# Nanobody edits at the interface with a Treponema 4-fold beta flower protein

The target was the 4-fold beta flower protein from Treponema.

Target sequence: MDYLYDKNGNAVGIMKNNRIYDMNGAYSGQLDGSHVHKSDGSYVGELNNGMVLNMFKVRTPLVPAVPSYEVPPVPPVPRVPFPTIYSDVSDDLFNKD

Starting nanobody, numbered sequentially along the chain: EVQLVESGGGLVQPGGSLRLSCTTSTSLSSLLALGWYRQAPGKQRELVASIALEIYIYYADSMKGRFTISRDNARNTVFLEMNNLTTEDTAVYYCNAEKSTPNGFYSSYWGQGTQVTVSS

In silico complex, binder last:
């Protein structure tokens, strides 16, 4: 299990068995290599240094997986803020819009 | 796989100064980030200061220009200079290092901590 963070160092979700869940344990997406897709299969961005970033790639949608549930994770110690030239798109991953 | 050893803690009077050191087992340039955290009794561990990507320096708001983080690449050492200390700065101070891992994640490594006590 690995935590996902926003650029300000706040935990926003977890990855377990190539599935992504928010901090409430709700299924939110899937990982294919470094490529992050929403629960509906649409591409969001790249996993880079524990963040989900728009690195200007284009990927075809995946077939949506059957939703699953995880126990809400224990919040970790906040991470060092990590500046990047890429947009942090973790909000797109965890929002239905 | 990254070992961190803190030193330089101790007892200091209010208004005093102290310099903490953290020596790493690997080159500082091989690390994504280095940071100092602290934990006072009964409180959560909090970020004090950090250096990311060798050049991006962050300080927590409560430090108000009293603390300075720096690094010496030749000695694999990161420092925290603490000035104008108050009793509220009493805590165990921890060194933290982050190293990139495959598949777009990172690993976090912690030192054992060094006690800083500010009392008259």
């Amino acid at each position: 299990m690995d935590y996902l963070y926003d650029k300000n160092g706040n935990a926003v979700g977890i990855m377990k068995n190539n599935r992504i869940y928010d901090m409430n344990g709700a299924y939110s997406g899937q990982l294919d290599g470094s490529h992050v897709h929403k629960s509906d299969g649409s591409y969001v961005g790249e996993l880079n240094n524990g963040m989900v970033l728009n690195m200007f790639k284009v990927r075809t949608p995946l077939v949506p997986a059957v939703p699953s549930y995880e126990v809400p994770p224990v919040p970790p110690v906040p991470r060092v803020p990590f500046p990047t030239i890429y947009s942090d798109v973790s909000d797109d991953l965890f929002n239905k819009d | 796989e990254v070992q961190l050893v803190e030193s330089g803690g101790g007892l200091v009077q209010p208004g005093g100064s102290l310099r903490l050191s953290c020596t790493t087992s690997t080159s500082l340039s091989s690390l994504l980030a280095l940071g100092w955290y602290r934990q006072a009794p009964g409180k959560q561990r909090e970020l004090v200061a950090s250096i990311a990507l060798e050049i991006y320096i962050y300080y927590a708001d409560s430090m108000k220009g009293r603390f300075t983080i720096s690094r010496d690449n030749a000695r694999n050492t990161v420092f925290l200079e603490m000035n104008n200390l108050t009793t509220e700065d009493t805590a165990v101070y921890y060194c933290n290092a982050e190293k990139s891992t495959p598949n777009g994640f990172y690993s976090s490594y912690w030192g054992q901590g060094t006690q800083v006590t500010v009392s008259s």

All structures and outcomes were computed rather than measured, with each effect inferred by comparing predicted interfaces.

## Binder positions beside target Val80

In step 1, according to the structural model, S50L decreased binding. Ser50, in the binder's CDR2, had rested against target Val80, whereas the leucine variant could not be placed reliably. The site may have been too tight for a larger side chain, even a hydrophobic one.

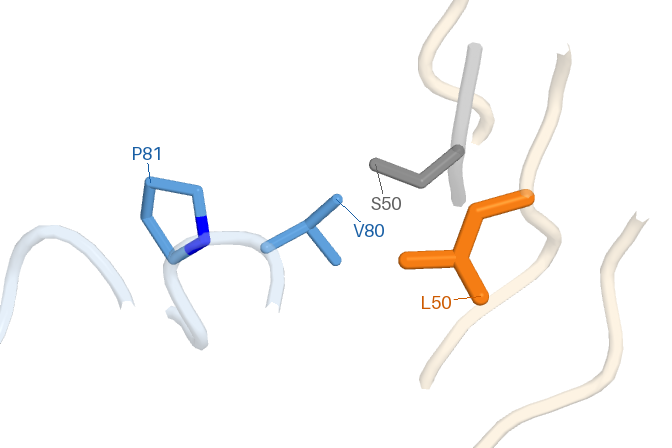
S50L near target Val80 and Pro81, with the old side chain in gray, the new one in orange and target residues in blue. Each close-up shows one of several predicted models, with close polar atoms joined by dashes; only those that persist from model to model count as bonds in the text.

In step 2, A33P was predicted to weaken binding greatly. Binder Ala33, in CDR1, had only grazed target Val80, and with proline the binding geometry became uncertain. Proline restricts the backbone and lacks an amide hydrogen, so it may have disturbed the nanobody's local structure.

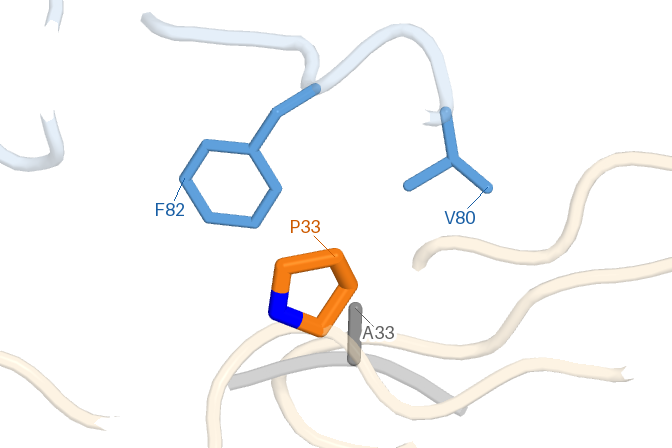
A33P near target Val80 and Phe82.

## CDR3 and CDR2 contacts with the target loops

Once G104A was introduced in step 3, expected affinity was about the same. Binder Gly104, in CDR3, formed backbone-to-backbone hydrogen bonds with target Asn49 and Gly50. Alanine kept them and touched target Leu47, while binder Ala52 gained contact with target Phe82. These additions brought no clear benefit, and the parent sequence, the best design so far, was retained.

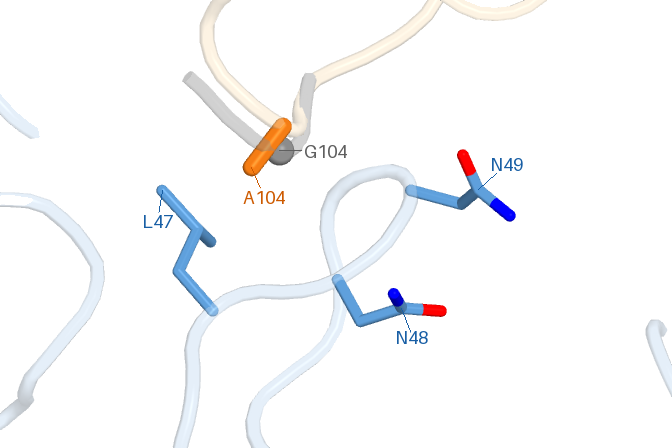
G104A near target Leu47, Asn48 and Asn49.

In step 4, the model indicated that Y56M decreased binding. Binder Tyr56, in CDR2, had lain against target Pro83, but the methionine variant had no dependable placement. Aromatic rings stack well on proline, and a flexible chain probably made a poor substitute.

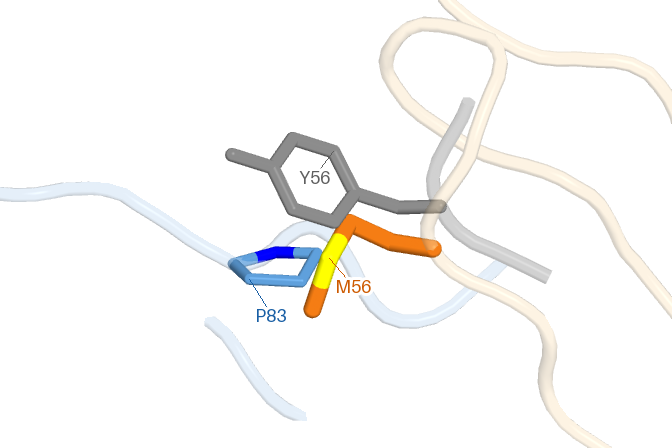
Y56M near target Pro83.

In step 5, Y56G+E98D weakened predicted binding. The pair removed the ring beside target Pro83 and shortened binder Glu98, the CDR3 residue that formed a salt bridge with target Arg79. The resulting complex was too uncertain to interpret, and either edit could have been responsible.

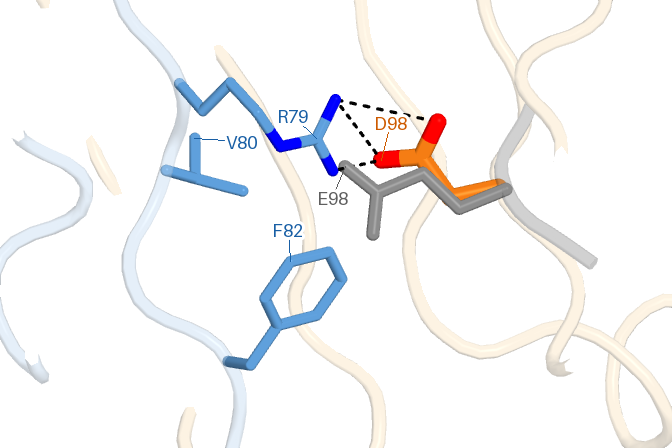
E98D near target Arg79, Val80 and Phe82.

With E98Q in step 6, computed affinity was essentially unchanged. Glutamine replaced the salt bridge to target Arg79 with a hydrogen bond and touched target Val80, while binder Tyr106 lost contact with target Gly50. A neutral polar partner of similar length apparently sufficed for the arginine. The starting design remained the parent sequence.

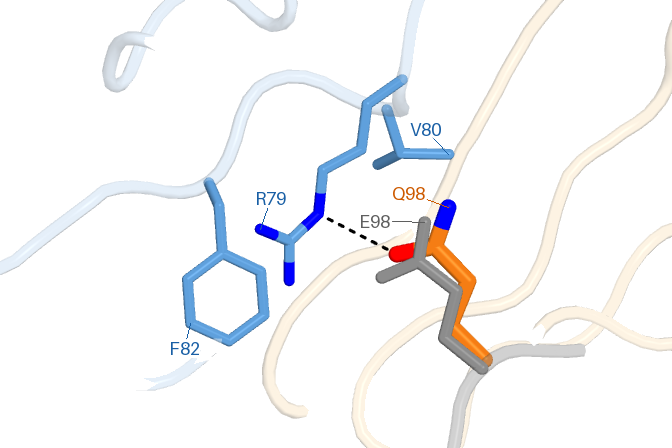
E98Q near target Arg79, Val80 and Phe82.

## The Val80–Pro83 segment and the CDR3 backbone

In step 7, according to the model, A52V+Y56H left binding largely unaffected. Binder Ala52, in CDR2, had only skimmed target Pro81, Phe82 and Pro83, whereas valine met Val80 and Phe82. His56 preserved the contact with target Pro83. Binder Arg45 reached target Val77, but binder Glu98 fitted less closely against target Arg79. The two edits could have been individually neutral or mutually offsetting, and neither was kept.

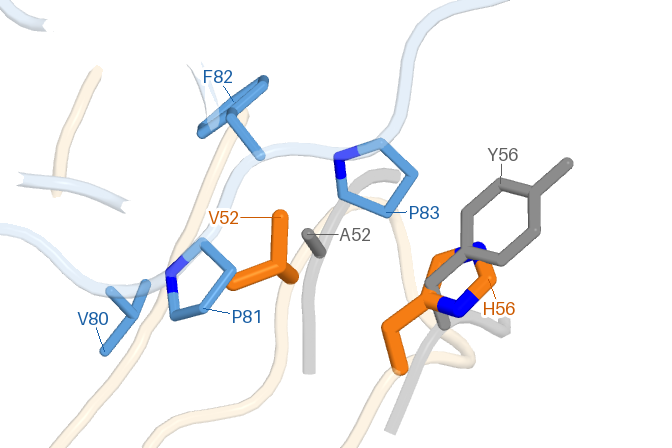
A52V+Y56H near target Val80, Pro81, Phe82 and Pro83.

In step 8, A52I was predicted to improve binding. Isoleucine contacted target Val80, Phe82 and Pro83 together, and binder framework residue Arg45 again met target Val77. The longer branched side chain probably filled hydrophobic space that alanine had left open. A52I entered the parent sequence.

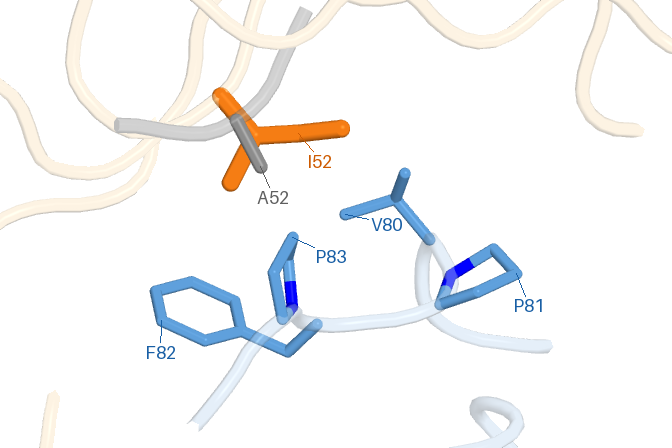
A52I near target Val80, Pro81, Phe82 and Pro83.

When G104A was added to this new parent sequence in step 9, expected affinity again stayed level. Alanine retained the backbone bonds to target Asn49 and Gly50 and touched target Leu47, while binder Tyr106 lost target Gly50. A methyl group seemed tolerable but unproductive, so glycine stayed.

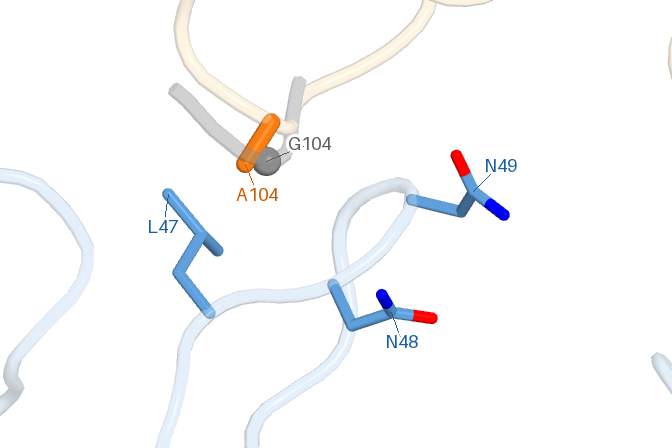
G104A, in the Ile52 background, near target Leu47, Asn48 and Asn49.

In step 10, the model showed Y56W leaving binding about the same. Tryptophan lay against target Pro83 as tyrosine had. Together with the histidine and methionine variants, this suggested that an aromatic ring mattered more than its size. Tyr56 was retained.

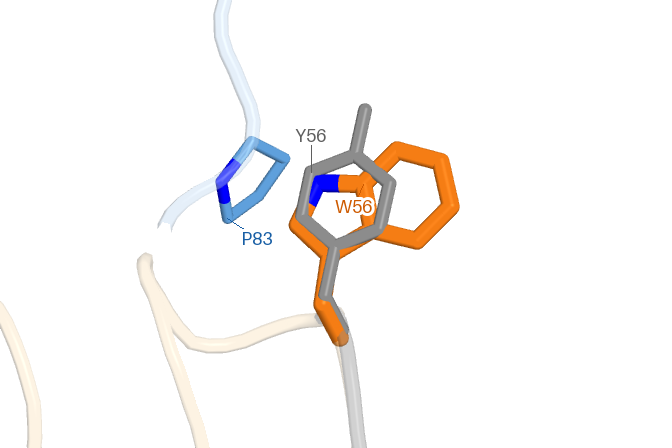
Y56W near target Pro83.

## CDR3 against the target strands, with accompanying CDR2 edits

In step 11, Y58I+F105L weakened predicted binding. Binder Tyr58, in CDR2, had touched target Val80 and Pro81, but isoleucine reached only Pro81. In CDR3, Leu105 kept phenylalanine's contacts with target Asp2, Met15 and Leu47. Binder Gly104 gained a backbone bond to target Asn48, but binder Tyr37 lost its hydrogen bond to the target Pro78 backbone, and binder Ser50 parted from Val80. The losses clustered near position 58, although neither edit was tested alone.

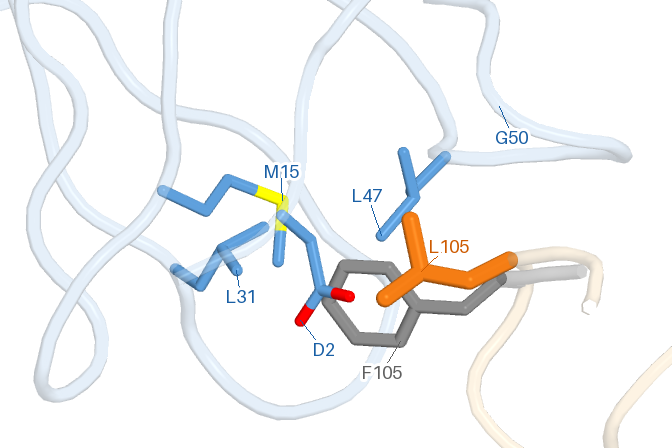
F105L near target Asp2, Met15, Leu31, Leu47 and Gly50.

With S50T+G104L in step 12, computed affinity was lower. Binder Thr50 still touched target Val80, and binder Leu104 kept its backbone bonds while reaching target Ser34 and Leu47. Binder Asn103 gained a hydrogen bond to target Asp2, and binder Phe105 met target Tyr3 and Gly50. However, binder Arg45 and Tyr106 lost target Val77 and Gly50, respectively. Added bulk at either position may have shifted the fit, and both edits were dropped.

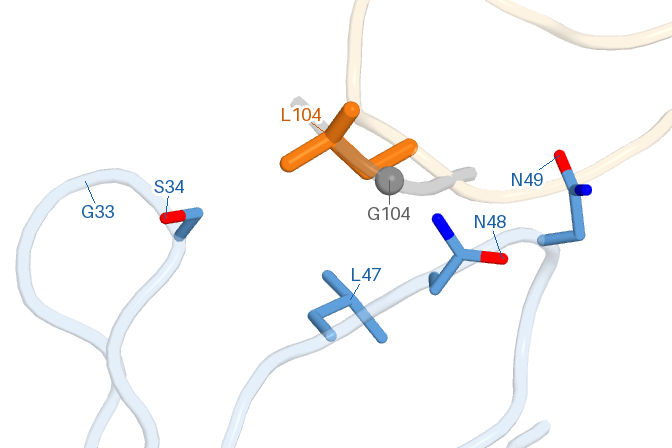
G104L near target Gly33, Ser34, Leu47, Asn48 and Asn49.

In step 13, according to the model, N103L+F105M increased binding. Binder Asn103, in CDR3, had only brushed target Leu47, whereas leucine settled against target Gly33. Met105 maintained contact with target Asp2, Met15 and Leu47 and added Gly50. Better nonpolar fit may have outweighed a lost hydrogen bond between binder Ser100 and target Asn49. The contributions could not be separated, and both edits joined the parent sequence.

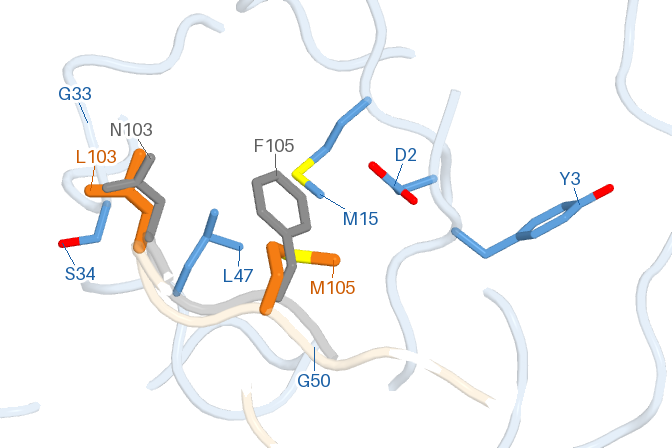
N103L+F105M near target Asp2, Tyr3, Met15, Gly33, Ser34, Leu47 and Gly50.

## CDR3 around target Asn49 and Gly50

In step 14, Y106F was predicted to improve binding greatly. Phenylalanine at this CDR3 position touched the same target residues as tyrosine: Tyr5, Asn49, Gly50 and Arg79. Binder framework residue Trp110 gained target Val77, and binder Met105 lost target Asp2. These small changes did not explain so large an effect, though removing the hydroxyl may have avoided burying a polar group without a partner. Y106F was carried forward.

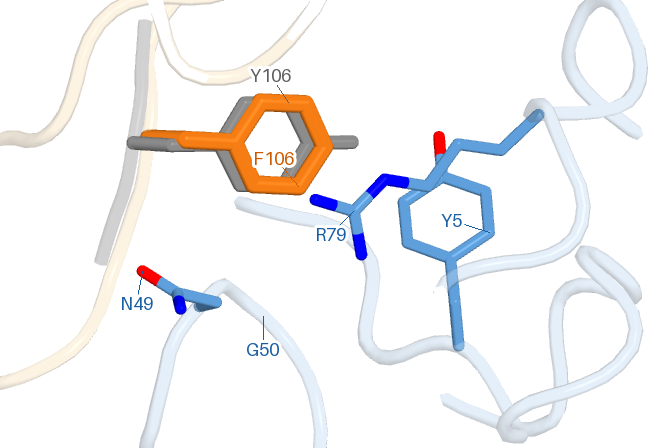
Y106F near target Tyr5, Asn49, Gly50 and Arg79.

Once G104Q was introduced in step 15, expected affinity was lower. Binder Gly104 now made backbone bonds with target Asn48, Asn49 and Gly50. Glutamine kept the last two, touched Leu47 and Asn48, and bonded to Asn48 in place of the backbone pairing. Binder Met105 regained target Asp2, but binder Leu32 and Leu103 lost target Asn49 and Gly33, respectively. The position appeared to accommodate little more than alanine without displacing other contacts, and glycine was kept.

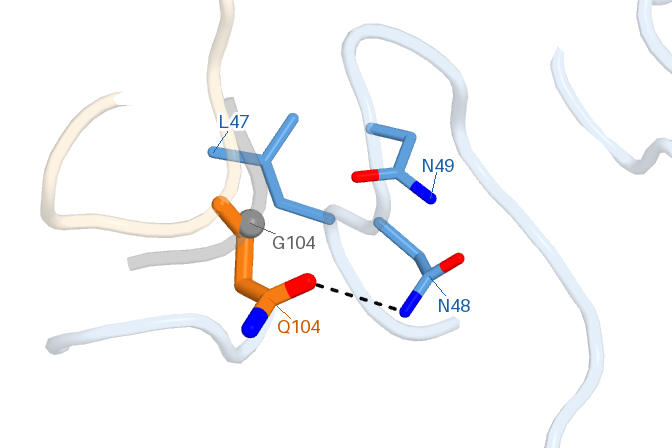
G104Q near target Leu47, Asn48 and Asn49.

## Other CDR3, CDR1 and CDR2 positions

In step 16, the model indicated that K99E left binding essentially unaffected. Neither lysine nor glutamate at this CDR3 position contacted the target consistently, which probably explained why reversing the charge mattered so little. The edit was not adopted.

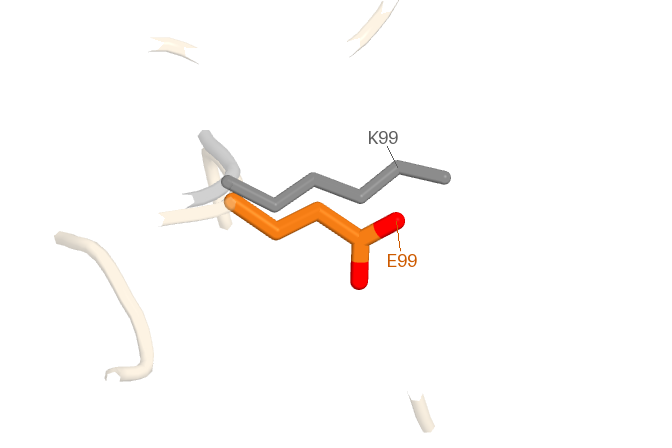
K99E, with no target residue close enough to be drawn.

In step 17, L32K+Y58V weakened predicted binding greatly. Binder Leu32, in CDR1, had touched target Asn49 and Phe82, but lysine kept only Phe82, and binder Val58 lost target Pro81. Binder Tyr37 and Gly104 lost their hydrogen bonds to the backbones of target Pro78 and Asn48, and binder Ile52 left target Pro83. New contacts from binder Ala33 and Glu98 to target Phe82, and from binder Met105 to target Asp2, did not compensate. A charge beside a hydrophobic surface, the missing ring at position 58, or both could have been responsible. The parent sequence was retained.

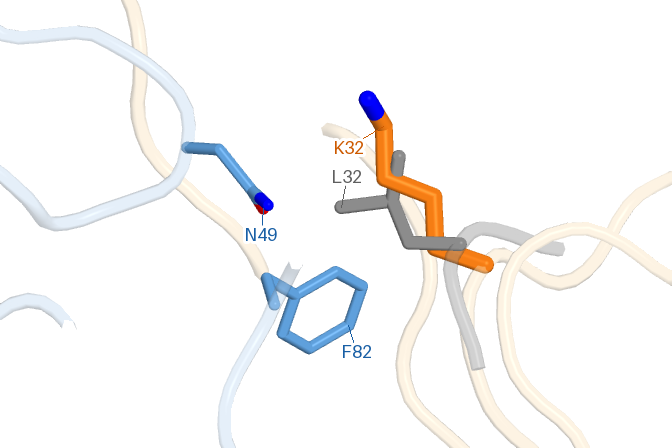
L32K near target Asn49 and Phe82.

## The overall complex

The best design was the one from step 14, carrying A52I+N103L+F105M+Y106F. Its interface was modelled with confidence, and its predicted binding was far better than that of the starting nanobody.

Final sequence: EVQLVESGGGLVQPGGSLRLSCTTSTSLSSLLALGWYRQAPGKQRELVASIILEIYIYYADSMKGRFTISRDNARNTVFLEMNNLTTEDTAVYYCNAEKSTPLGMFSSYWGQGTQVTVSS

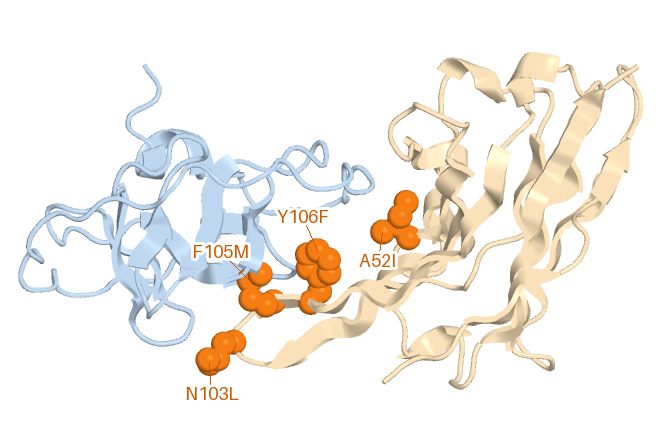
The final complex, with the target in pale blue, the binder in pale orange and side chains that differ from the start as orange spheres.

## What the target favored in a binder

Along target Val77–Pro83, the predictions favored broad, mostly nonpolar coverage. Binder Ile52 spanned Val80, Phe82 and Pro83, supported by Leu32 and Leu53 at Phe82, an aromatic residue at position 56 against Pro83, and Tyr58 against Pro81. The binder framework contributed Leu47 at Val80 and Tyr37, Arg45 and Trp110 at Val77, with Tyr37 also bonding to the Pro78 backbone. Target Arg79 accepted either glutamate or glutamine at binder position 98.

Around target Leu47–Gly50, the predictions favored glycine or alanine at binder position 104 for backbone pairing, flanked by the jointly introduced Leu103 and Met105. Phenylalanine at position 106, against target Tyr5, Asn49, Gly50 and Arg79, gave the largest predicted gain.

The predictions argued against proline at binder position 33, leucine at 50, methionine at 56 and glutamine at 104. Glycine at 56, aspartate at 98, threonine at 50, leucine at 104 or 105, lysine at 32 and aliphatic replacements for Tyr58 appeared only in unfavorable pairs, so their individual costs remained uncertain.